# Substitutions in an antibody Fv against a DUF4031 domain-containing protein

Target, a DUF4031 domain-containing protein from Actinomycetes: MTVYVDPPQWPGHGRMWSHLVSDVSYDELHAFAAGIGAPARAFDRDHYDLPSERYGDAVAAGAVEVSSKELVRRLTEAGLRRPKNPRNDSRKNSRGGVDPGGSRSTQG

Starting Fv, numbered sequentially along each chain: VH: QVQLVQSGAEVKKPGASVKVSCKASGYTFTFNLIHWVRQAPGQGLEWMGRIFLKVPLIKYAPRLQDRVTMTRDTSTSTVYMELSSLRSEDTAVYYCARLPPPSPAYWGQGTTVTVSS VL: DVVMTQSPLSLPVTLGQPASISCKSSQSLLNYIGNNYLNWFQQRPGQSPRRLIYWASNRASGVPDRFSGSGSGTDFTLKISRVEAEDVGVYYCMQSLLGLWTFGQGTRLEIK

Backbone model:
């Protein structure tokens, strides 16, 4: 079992956040997250959003602390990375689709 | 009112196995990681491993991994620690514990296991 | 493997006087965000252990303010500013950084 967590340095909703990932499988990640009480709705494509209040619980349960850069690297090397904009993960391409009403290609 | 209540004292012969239970009660669904720790008479605390109550994730202390098995019954909120091939040095008080920071820490009352010929 | 070393192992103290217990780790317990994964426990005679301090310096709920923890990295100290009769027992440090727990040997505090 190898689950990683980055420092709670990401602001949102008046709180600070960490990301929780697995380099083995999403099933491992879901089991770990459930074990520390993270709600299923906190899962976002390839990670859980973890509020700073739960960071200590994740580490106590055996999550390996890494930088955000290292977290993404390990997720990518495991083949589990699912960025919002596939194939353009390192840059935003706002001119995707030509359909004016249905495309979200202008959003990142 | 979170409580950890353990099974009663046991007397065993060398070579046998012992299985100690730890029942969690109260509202604990947000963090259900239970550790096992033992203490031989007059000695310090030794960590044996840990298990999640709600999910099948277990880690054993390397020194004991060949003899210890931890299991759970989620329907009764109970975890178990089984130690096989008992020796006299396994005579100890066995504790279950839940110690998430910053939440309150809870220890079971302890289970005395005596291994004697 | 992390080794946790406490000193002294036996600590006779006059009632009302301060007490100090040292704990040293063979590896740094400091994480990326500056927290040290070091706990202090008290075990009174015949009782289960009780957590006094988590993350090196944070008092657990219900622990009197005469208990304090300090230190970082590999060197940690538990202090009792004024020892009371109910403080008799064994004190343990414990590390929790490496996905497993390691306890120090214990320090037996007695009133002399």

Nothing was measured in the laboratory; all structures and effects on binding were computational predictions.

(1) Heavy valine 55 to glycine was combined with light tyrosine 37 to phenylalanine. The valine had rested on target Ala31, Ala34 and Gly35, and the tyrosine on target Val59. Built from the starting design, the first incumbent, this mutant was predicted to be much the weaker binder. No reliable pose emerged. Glycine may have left a helical patch of the target uncovered, although the substitutions were not separated here.

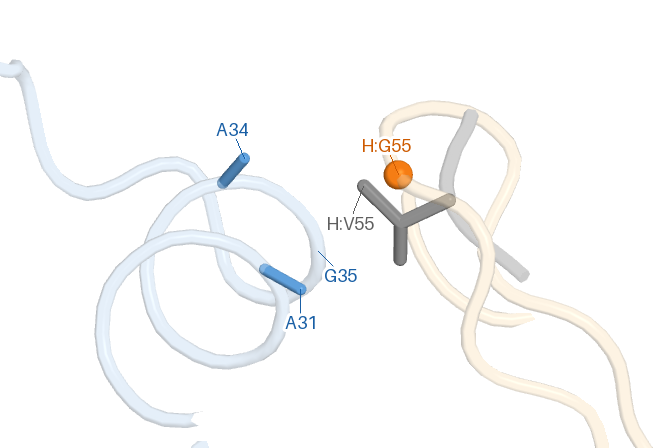
Heavy valine 55 (old, gray) to glycine (new, orange), with target Ala31, Ala34 and Gly35 in blue. The close-ups each come from a single predicted structure, whose polar contacts are dashed; the text goes by what most predictions agree on, which may be fewer bonds.

(2) Heavy proline 100 to asparagine was evaluated at a CDR-H3 position that had only grazed target Asp57. The predicted effect was neutral, and the incumbent stayed. The asparagine met target Gly56 in a shifted pose. Heavy Arg98 gained a salt bridge to target Asp57, while heavy Arg50 lost its hydrogen bond to target Ala61; such gains and losses may have cancelled.

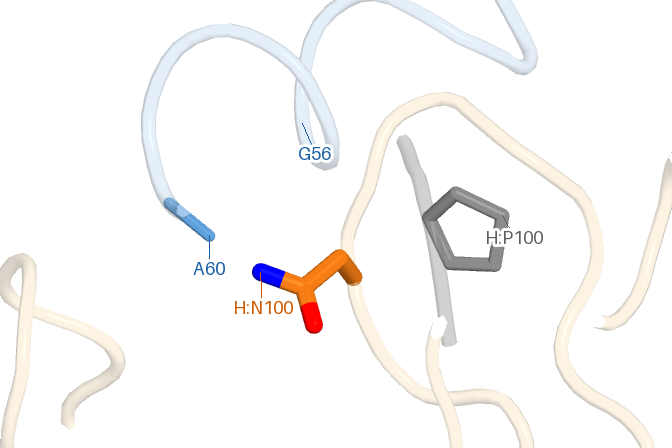
Heavy proline 100 to asparagine near target Gly56 and Ala60, with the old binder superposed on the new pose.

(3) Heavy arginine 50 to tryptophan and heavy valine 55 to isoleucine altered CDR-H2. The arginine had hydrogen-bonded to the backbone of target Ala61, and the valine had covered target Ala31, Ala34 and Gly35. The prediction: likely a far poorer binder than the incumbent. The complex could not be modelled confidently. Losing the arginine's bond, adding bulk at either site, or both could have been responsible.

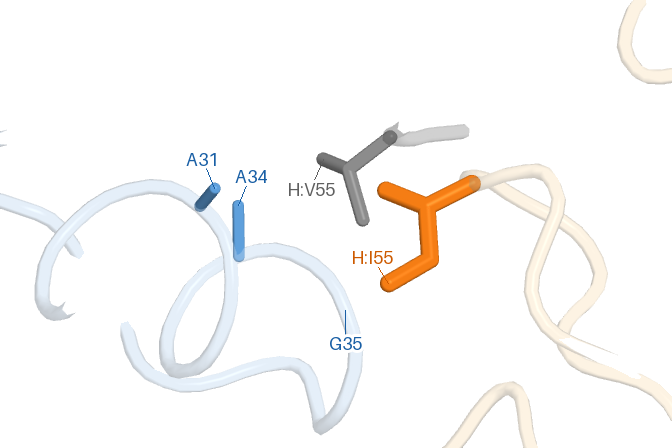
Heavy valine 55 to isoleucine, with target Ala31, Ala34 and Gly35.

(4) Light asparagine 31 to leucine replaced a CDR-L1 residue that had lain against target Glu65 and hydrogen-bonded to it. The mutant showed much poorer predicted binding and had no dependable pose. A nonpolar side chain probably suited the neighboring carboxylate badly, shielding it from water while offering no polar partner.

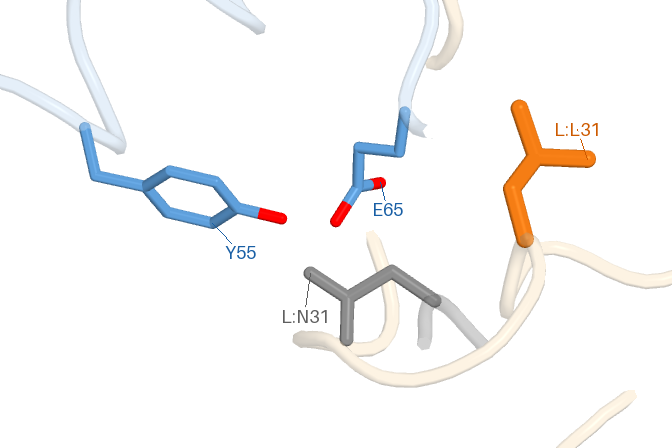
Light asparagine 31 to leucine, with target Tyr55 and Glu65.

(5) Heavy lysine 54 to asparagine was built into the incumbent at a CDR-H2 position lacking any consistent target contact. The mutant was predicted to be the stronger binder and became the incumbent. The asparagine hydrogen-bonded to the backbone of target Ala34. In addition, heavy Asn32 gained a main-chain hydrogen bond with target Gly35, and heavy Pro101 settled on target Ala60. The short amide probably reached the backbone more readily than a long, flexible lysine, helping to seat the adjacent loops.

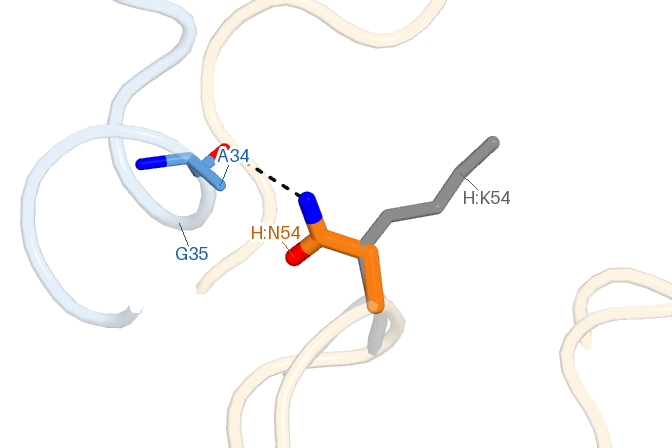
Heavy lysine 54 to asparagine, with target Ala34 and Gly35.

(6) Light asparagine 31 to arginine and light tyrosine 32 to phenylalanine were evaluated together. The asparagine had hydrogen-bonded to target Glu65, and the tyrosine had lain across target Pro7, Glu65, Val66 and Ser67. The predicted effect was favorable, and both were carried forward. Phenylalanine kept the ring contacts. Arginine rested against target Glu65 without the former hydrogen bond, while light Tyr37 now touched and hydrogen-bonded to that glutamate. A nearby positive charge may have helped, but no salt bridge was modelled and neither substitution could be credited alone.

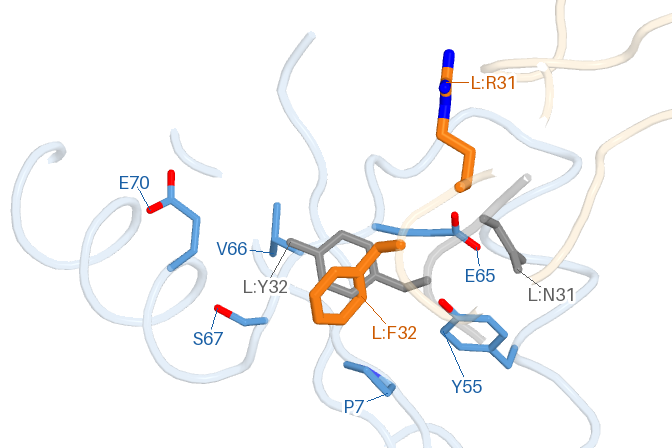
Light asparagine 31 to arginine and tyrosine 32 to phenylalanine, with target Pro7, Glu65, Val66 and Ser67.

(7) Heavy proline 101 to serine was paired with light phenylalanine 32 to asparagine. The proline had contacted target Ala60, and the phenylalanine target Pro7 and Glu65 through Ser67. The prediction: likely a poorer binder than the incumbent. The pose moved, with the serine only brushing target Ser52 and Tyr55 and the asparagine holding no steady contact. Main-chain bonds to target Gly35 and Gly37 were also lost. Small polar residues presumably could not replace the packing of one or both rings.

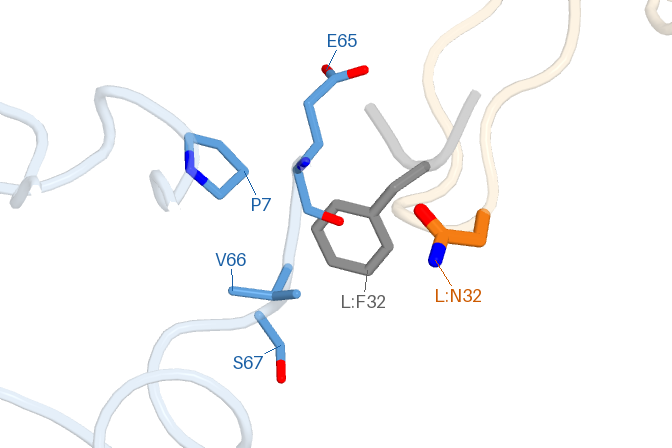
Light phenylalanine 32 to asparagine, with target Pro7, Glu65, Val66 and Ser67.

(8) Heavy phenylalanine 52 to leucine exchanged a CDR-H2 ring that had spanned target Gly35 and Ala61. The mutant showed poorer predicted binding. Leucine reached only the glycine, and heavy Asn32 lost its hydrogen bonds to that residue, although some packing was gained nearby. The broader aromatic ring seemed better able to bridge the target's helices.

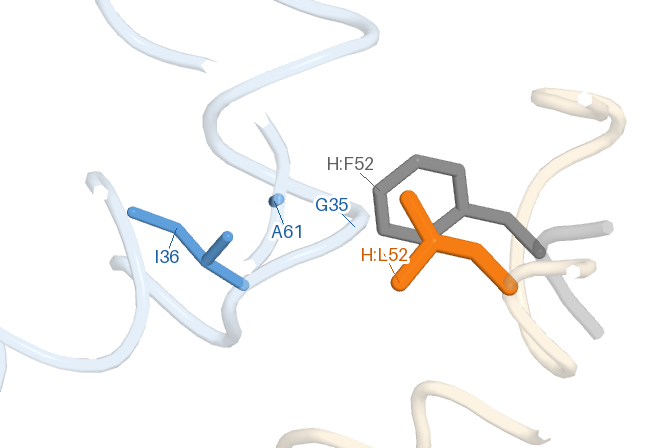
Heavy phenylalanine 52 to leucine, with target Gly35, Ile36 and Ala61.

(9) Light leucine 98 to aspartate was made in the incumbent's CDR-L3, where the leucine had leaned on target Val64. The mutant was predicted to be the weaker binder. Aspartate lost that contact and merely skimmed target Gly62. A short, charged side chain was probably a poor partner for the hydrophobic valine.

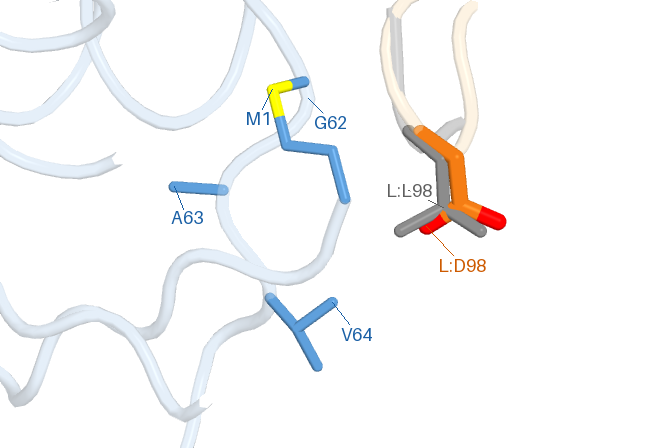
Light leucine 98 to aspartate, with target Gly62, Ala63 and Val64.

(10) Light leucine 98 to isoleucine was evaluated with light glycine 99 to glutamate. The leucine had contacted target Val64, while the glycine had lightly touched target Val59, Ala60 and Gly62. The predicted effect was strongly unfavorable, and no trustworthy pose was obtained. Glutamate may have lacked room at the end of the target helix, though isoleucine's different branching could also have contributed.

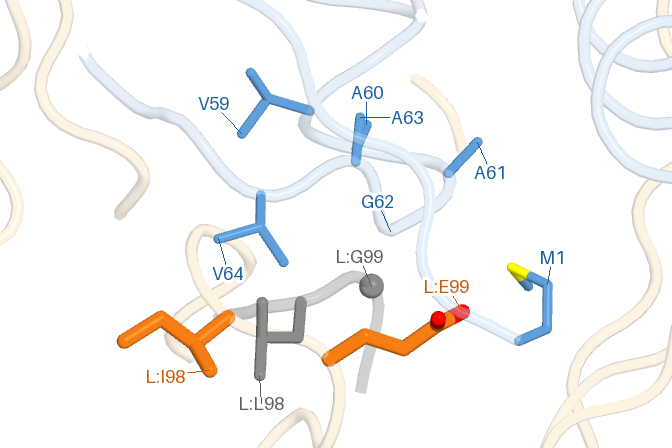
Light leucine 98 to isoleucine and glycine 99 to glutamate, with target Val59 through Val64.

(11) Heavy asparagine 54 to tyrosine accompanied light tyrosine 37 to phenylalanine. The asparagine had hydrogen-bonded to the backbone of target Ala34; light Tyr37 had touched target Val59 and hydrogen-bonded to target Glu65. The prediction: likely a far poorer binder than the incumbent. The Fv could not be placed with confidence. Each substitution removed a hydrogen-bonding group, which may have loosened both chains at once.

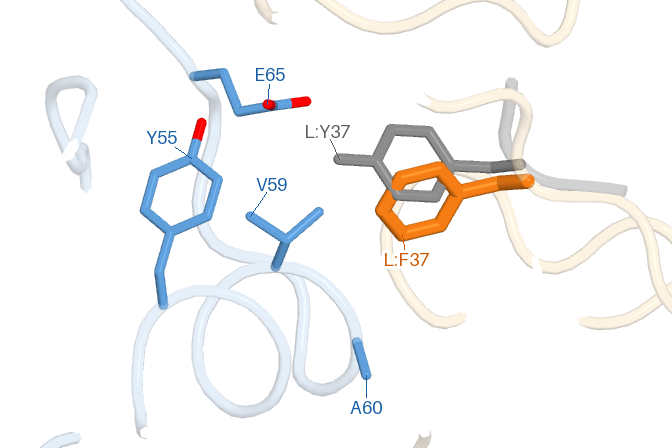
Light tyrosine 37 to phenylalanine, with target Tyr55, Val59, Ala60 and Glu65.

(12) Heavy isoleucine 58 to asparagine was combined with light arginine 31 to proline. The isoleucine had made no persistent contact, whereas the arginine had rested on target Glu65. The mutant showed poorer predicted binding. Neither new residue engaged the target steadily, and heavy Asn32 lost its bonds to target Gly35. Proline may have cost the glutamate a polar neighbor or distorted CDR-L1, but a heavy-chain contribution was not excluded.

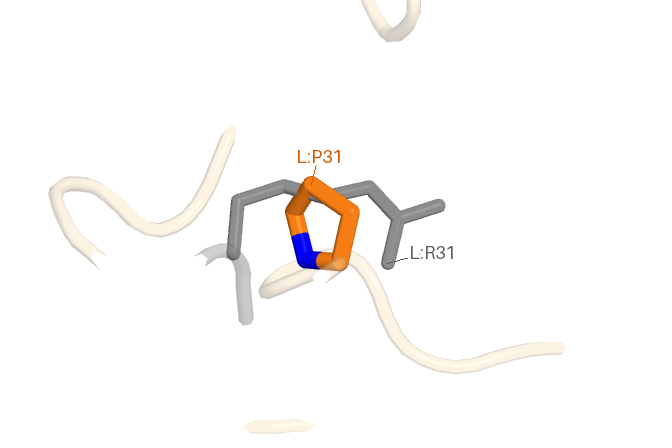
Light arginine 31 to proline, with the old binder superposed on the new pose and no target residue near enough to draw.

(13) Light isoleucine 33 to phenylalanine was introduced into the incumbent, in which the isoleucine had touched target Pro7 and Tyr55. The mutant was predicted to be neither appreciably stronger nor weaker, and was not retained. The ring kept target Pro7 but exchanged Tyr55 for Glu65, Val66 and Ser67, apparently an even trade.

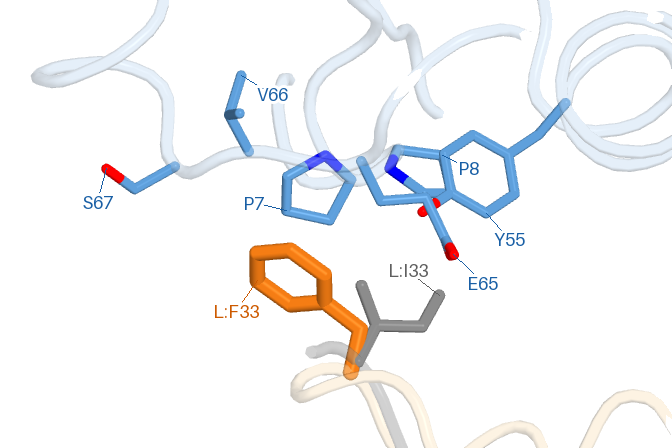
Light isoleucine 33 to phenylalanine, with target Pro7, Tyr55 and Glu65 through Ser67.

(14) Light glycine 99 to asparagine was evaluated where the glycine had just reached target Val59, Ala60 and Gly62. The predicted effect was strongly unfavorable, with no reliable pose. Consistent with mutant 10, this suggested that the position had little room for a side chain or needed a backbone conformation favored by glycine.

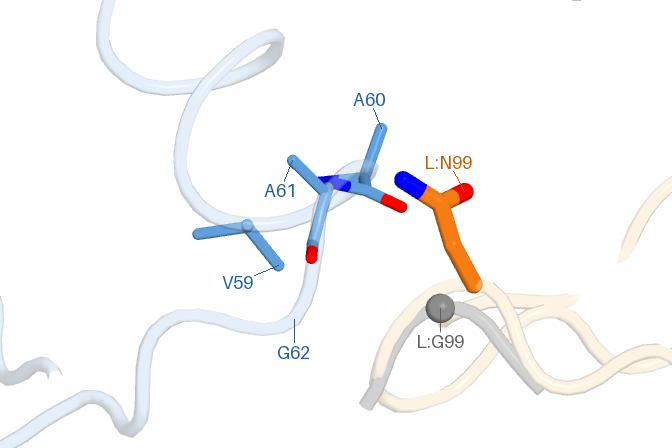
Light glycine 99 to asparagine near target Val59 through Gly62, with the mutant superposed on the earlier pose.

(15) Heavy phenylalanine 31 to arginine was paired with light leucine 98 to alanine. The CDR-H1 phenylalanine had lain on target Ile36 and Asp57, and the leucine on target Val64. The prediction: likely a much poorer binder than the incumbent. Arginine formed a salt bridge with target Asp57 but approached the like-charged target Arg54, and alanine scarcely reached target Gly62. Main-chain bonds to target Gly35 and Gly37 disappeared. These losses, with reduced hydrophobic packing and possible repulsion, probably outweighed the salt bridge.

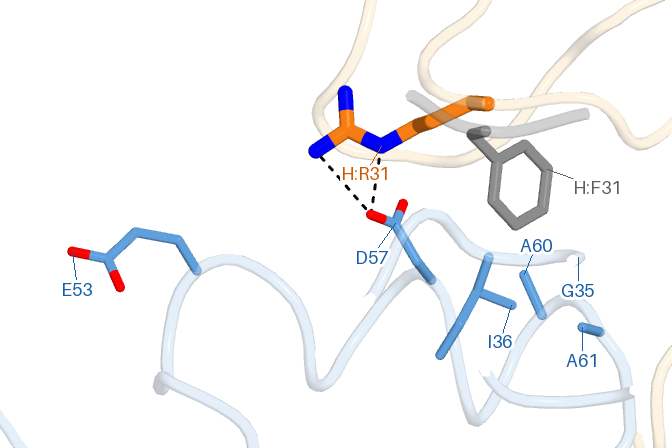
Heavy phenylalanine 31 to arginine, with target Gly35, Ile36, Glu53 and Asp57.

(16) Light tyrosine 37 to phenylalanine was made alone. The tyrosine had contacted target Val59 and Glu65, hydrogen-bonding to the latter. The mutant showed poorer predicted binding. Phenylalanine kept the valine contact but lost the glutamate, implicating the hydroxyl group. The decline was smaller than in mutant 11, suggesting that tyrosine at heavy position 54 had carried a cost of its own.

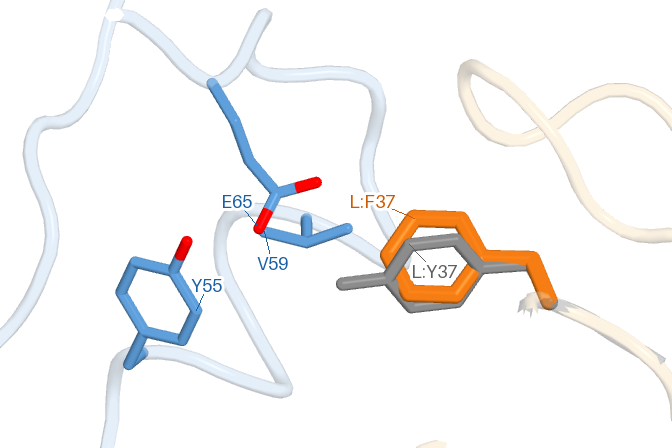
Light tyrosine 37 to phenylalanine, with target Tyr55, Val59 and Glu65.

(17) Heavy phenylalanine 52 to isoleucine and heavy proline 56 to histidine were built into the incumbent. The phenylalanine had bridged target Gly35 and Ala61; the proline had made no stable contact. The mutant was predicted to be by far the weaker binder, and its placement was uncertain. Loss of the aromatic ring plausibly mattered, as in mutant 8, and replacing proline may also have relaxed the loop.

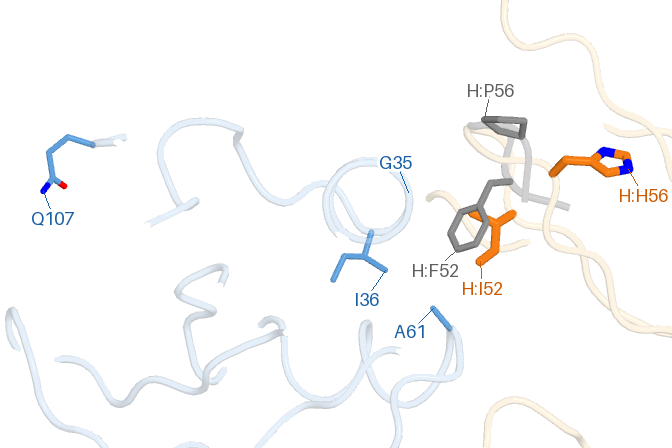
Heavy phenylalanine 52 to isoleucine and proline 56 to histidine, with target Gly35, Ile36 and Ala61.

(18) Heavy proline 56 to leucine and heavy proline 100 to arginine were evaluated together. The former proline had held no regular contact, and the latter had grazed target Asp57. The predicted effect was neutral, and the incumbent stayed. Leucine remained unengaged, while arginine formed a salt bridge with target Asp57 close to target Arg54. Repulsion between the arginines, and a lost contact between light Trp55 and target Gly56, may have offset the gain.

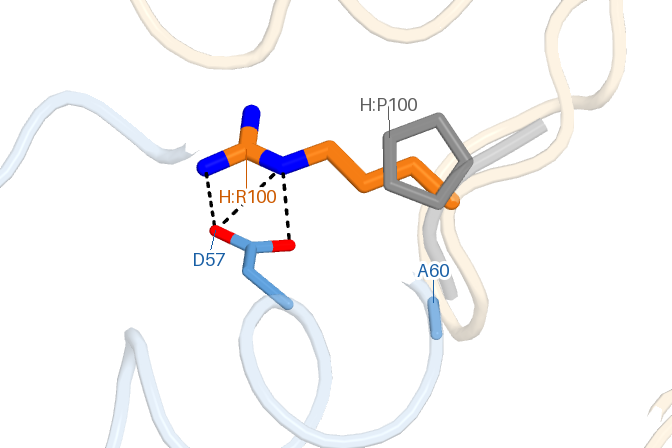
Heavy proline 100 to arginine, with target Asp57 and Ala60.

The best design overall was mutant 6, which carried heavy lysine 54 to asparagine, light asparagine 31 to arginine and light tyrosine 32 to phenylalanine. It was predicted to bind far better than the starting design, and its interface was modelled with moderate confidence.

Final sequence: VH: QVQLVQSGAEVKKPGASVKVSCKASGYTFTFNLIHWVRQAPGQGLEWMGRIFLNVPLIKYAPRLQDRVTMTRDTSTSTVYMELSSLRSEDTAVYYCARLPPPSPAYWGQGTTVTVSS VL: DVVMTQSPLSLPVTLGQPASISCKSSQSLLRFIGNNYLNWFQQRPGQSPRRLIYWASNRASGVPDRFSGSGSGTDFTLKISRVEAEDVGVYYCMQSLLGLWTFGQGTRLEIK

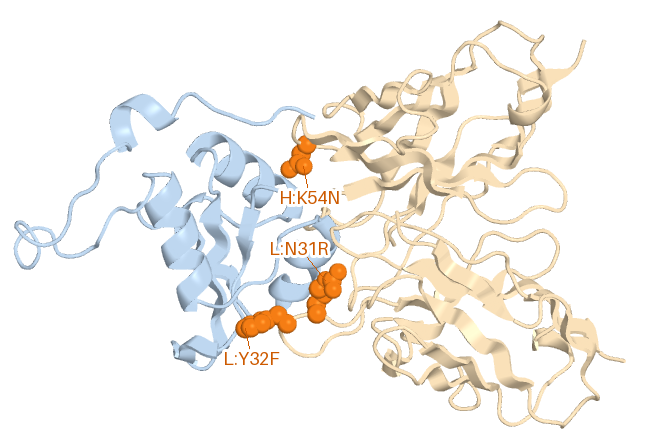
The whole final complex, with the target pale blue, the binder pale orange and side chains differing from the start as orange spheres.

Overall, the predictions favored a heavy chain that covered the small helical residues of the target and hydrogen-bonded to its backbone. This meant an aromatic ring at heavy position 52, across target Gly35 and Ala61, and a short amide at heavy position 54, beside target Ala34. Heavy Thr30, Asn32 and Arg50 supplied further bonds to the target backbone. Heavy Phe31, Leu33, Val55, Leu57 and Pro101 provided nonpolar packing, although none was varied alone.

In the light chain, the predictions favored tyrosine at position 37 and a polar or basic residue at position 31, both against target Glu65. They also favored hydrophobic leucine at position 98 against target Val64, glycine at position 99 and, on evidence from paired substitutions only, an aromatic ring at position 32. Light position 33 and heavy position 100 tolerated the replacements tried without benefit. The predictions argued against stripping polar partners from target Glu65, adding a side chain at light position 99, or trading hydrophobic packing for charge. No mutant that gained a salt bridge to target Asp57 was predicted to improve on its incumbent.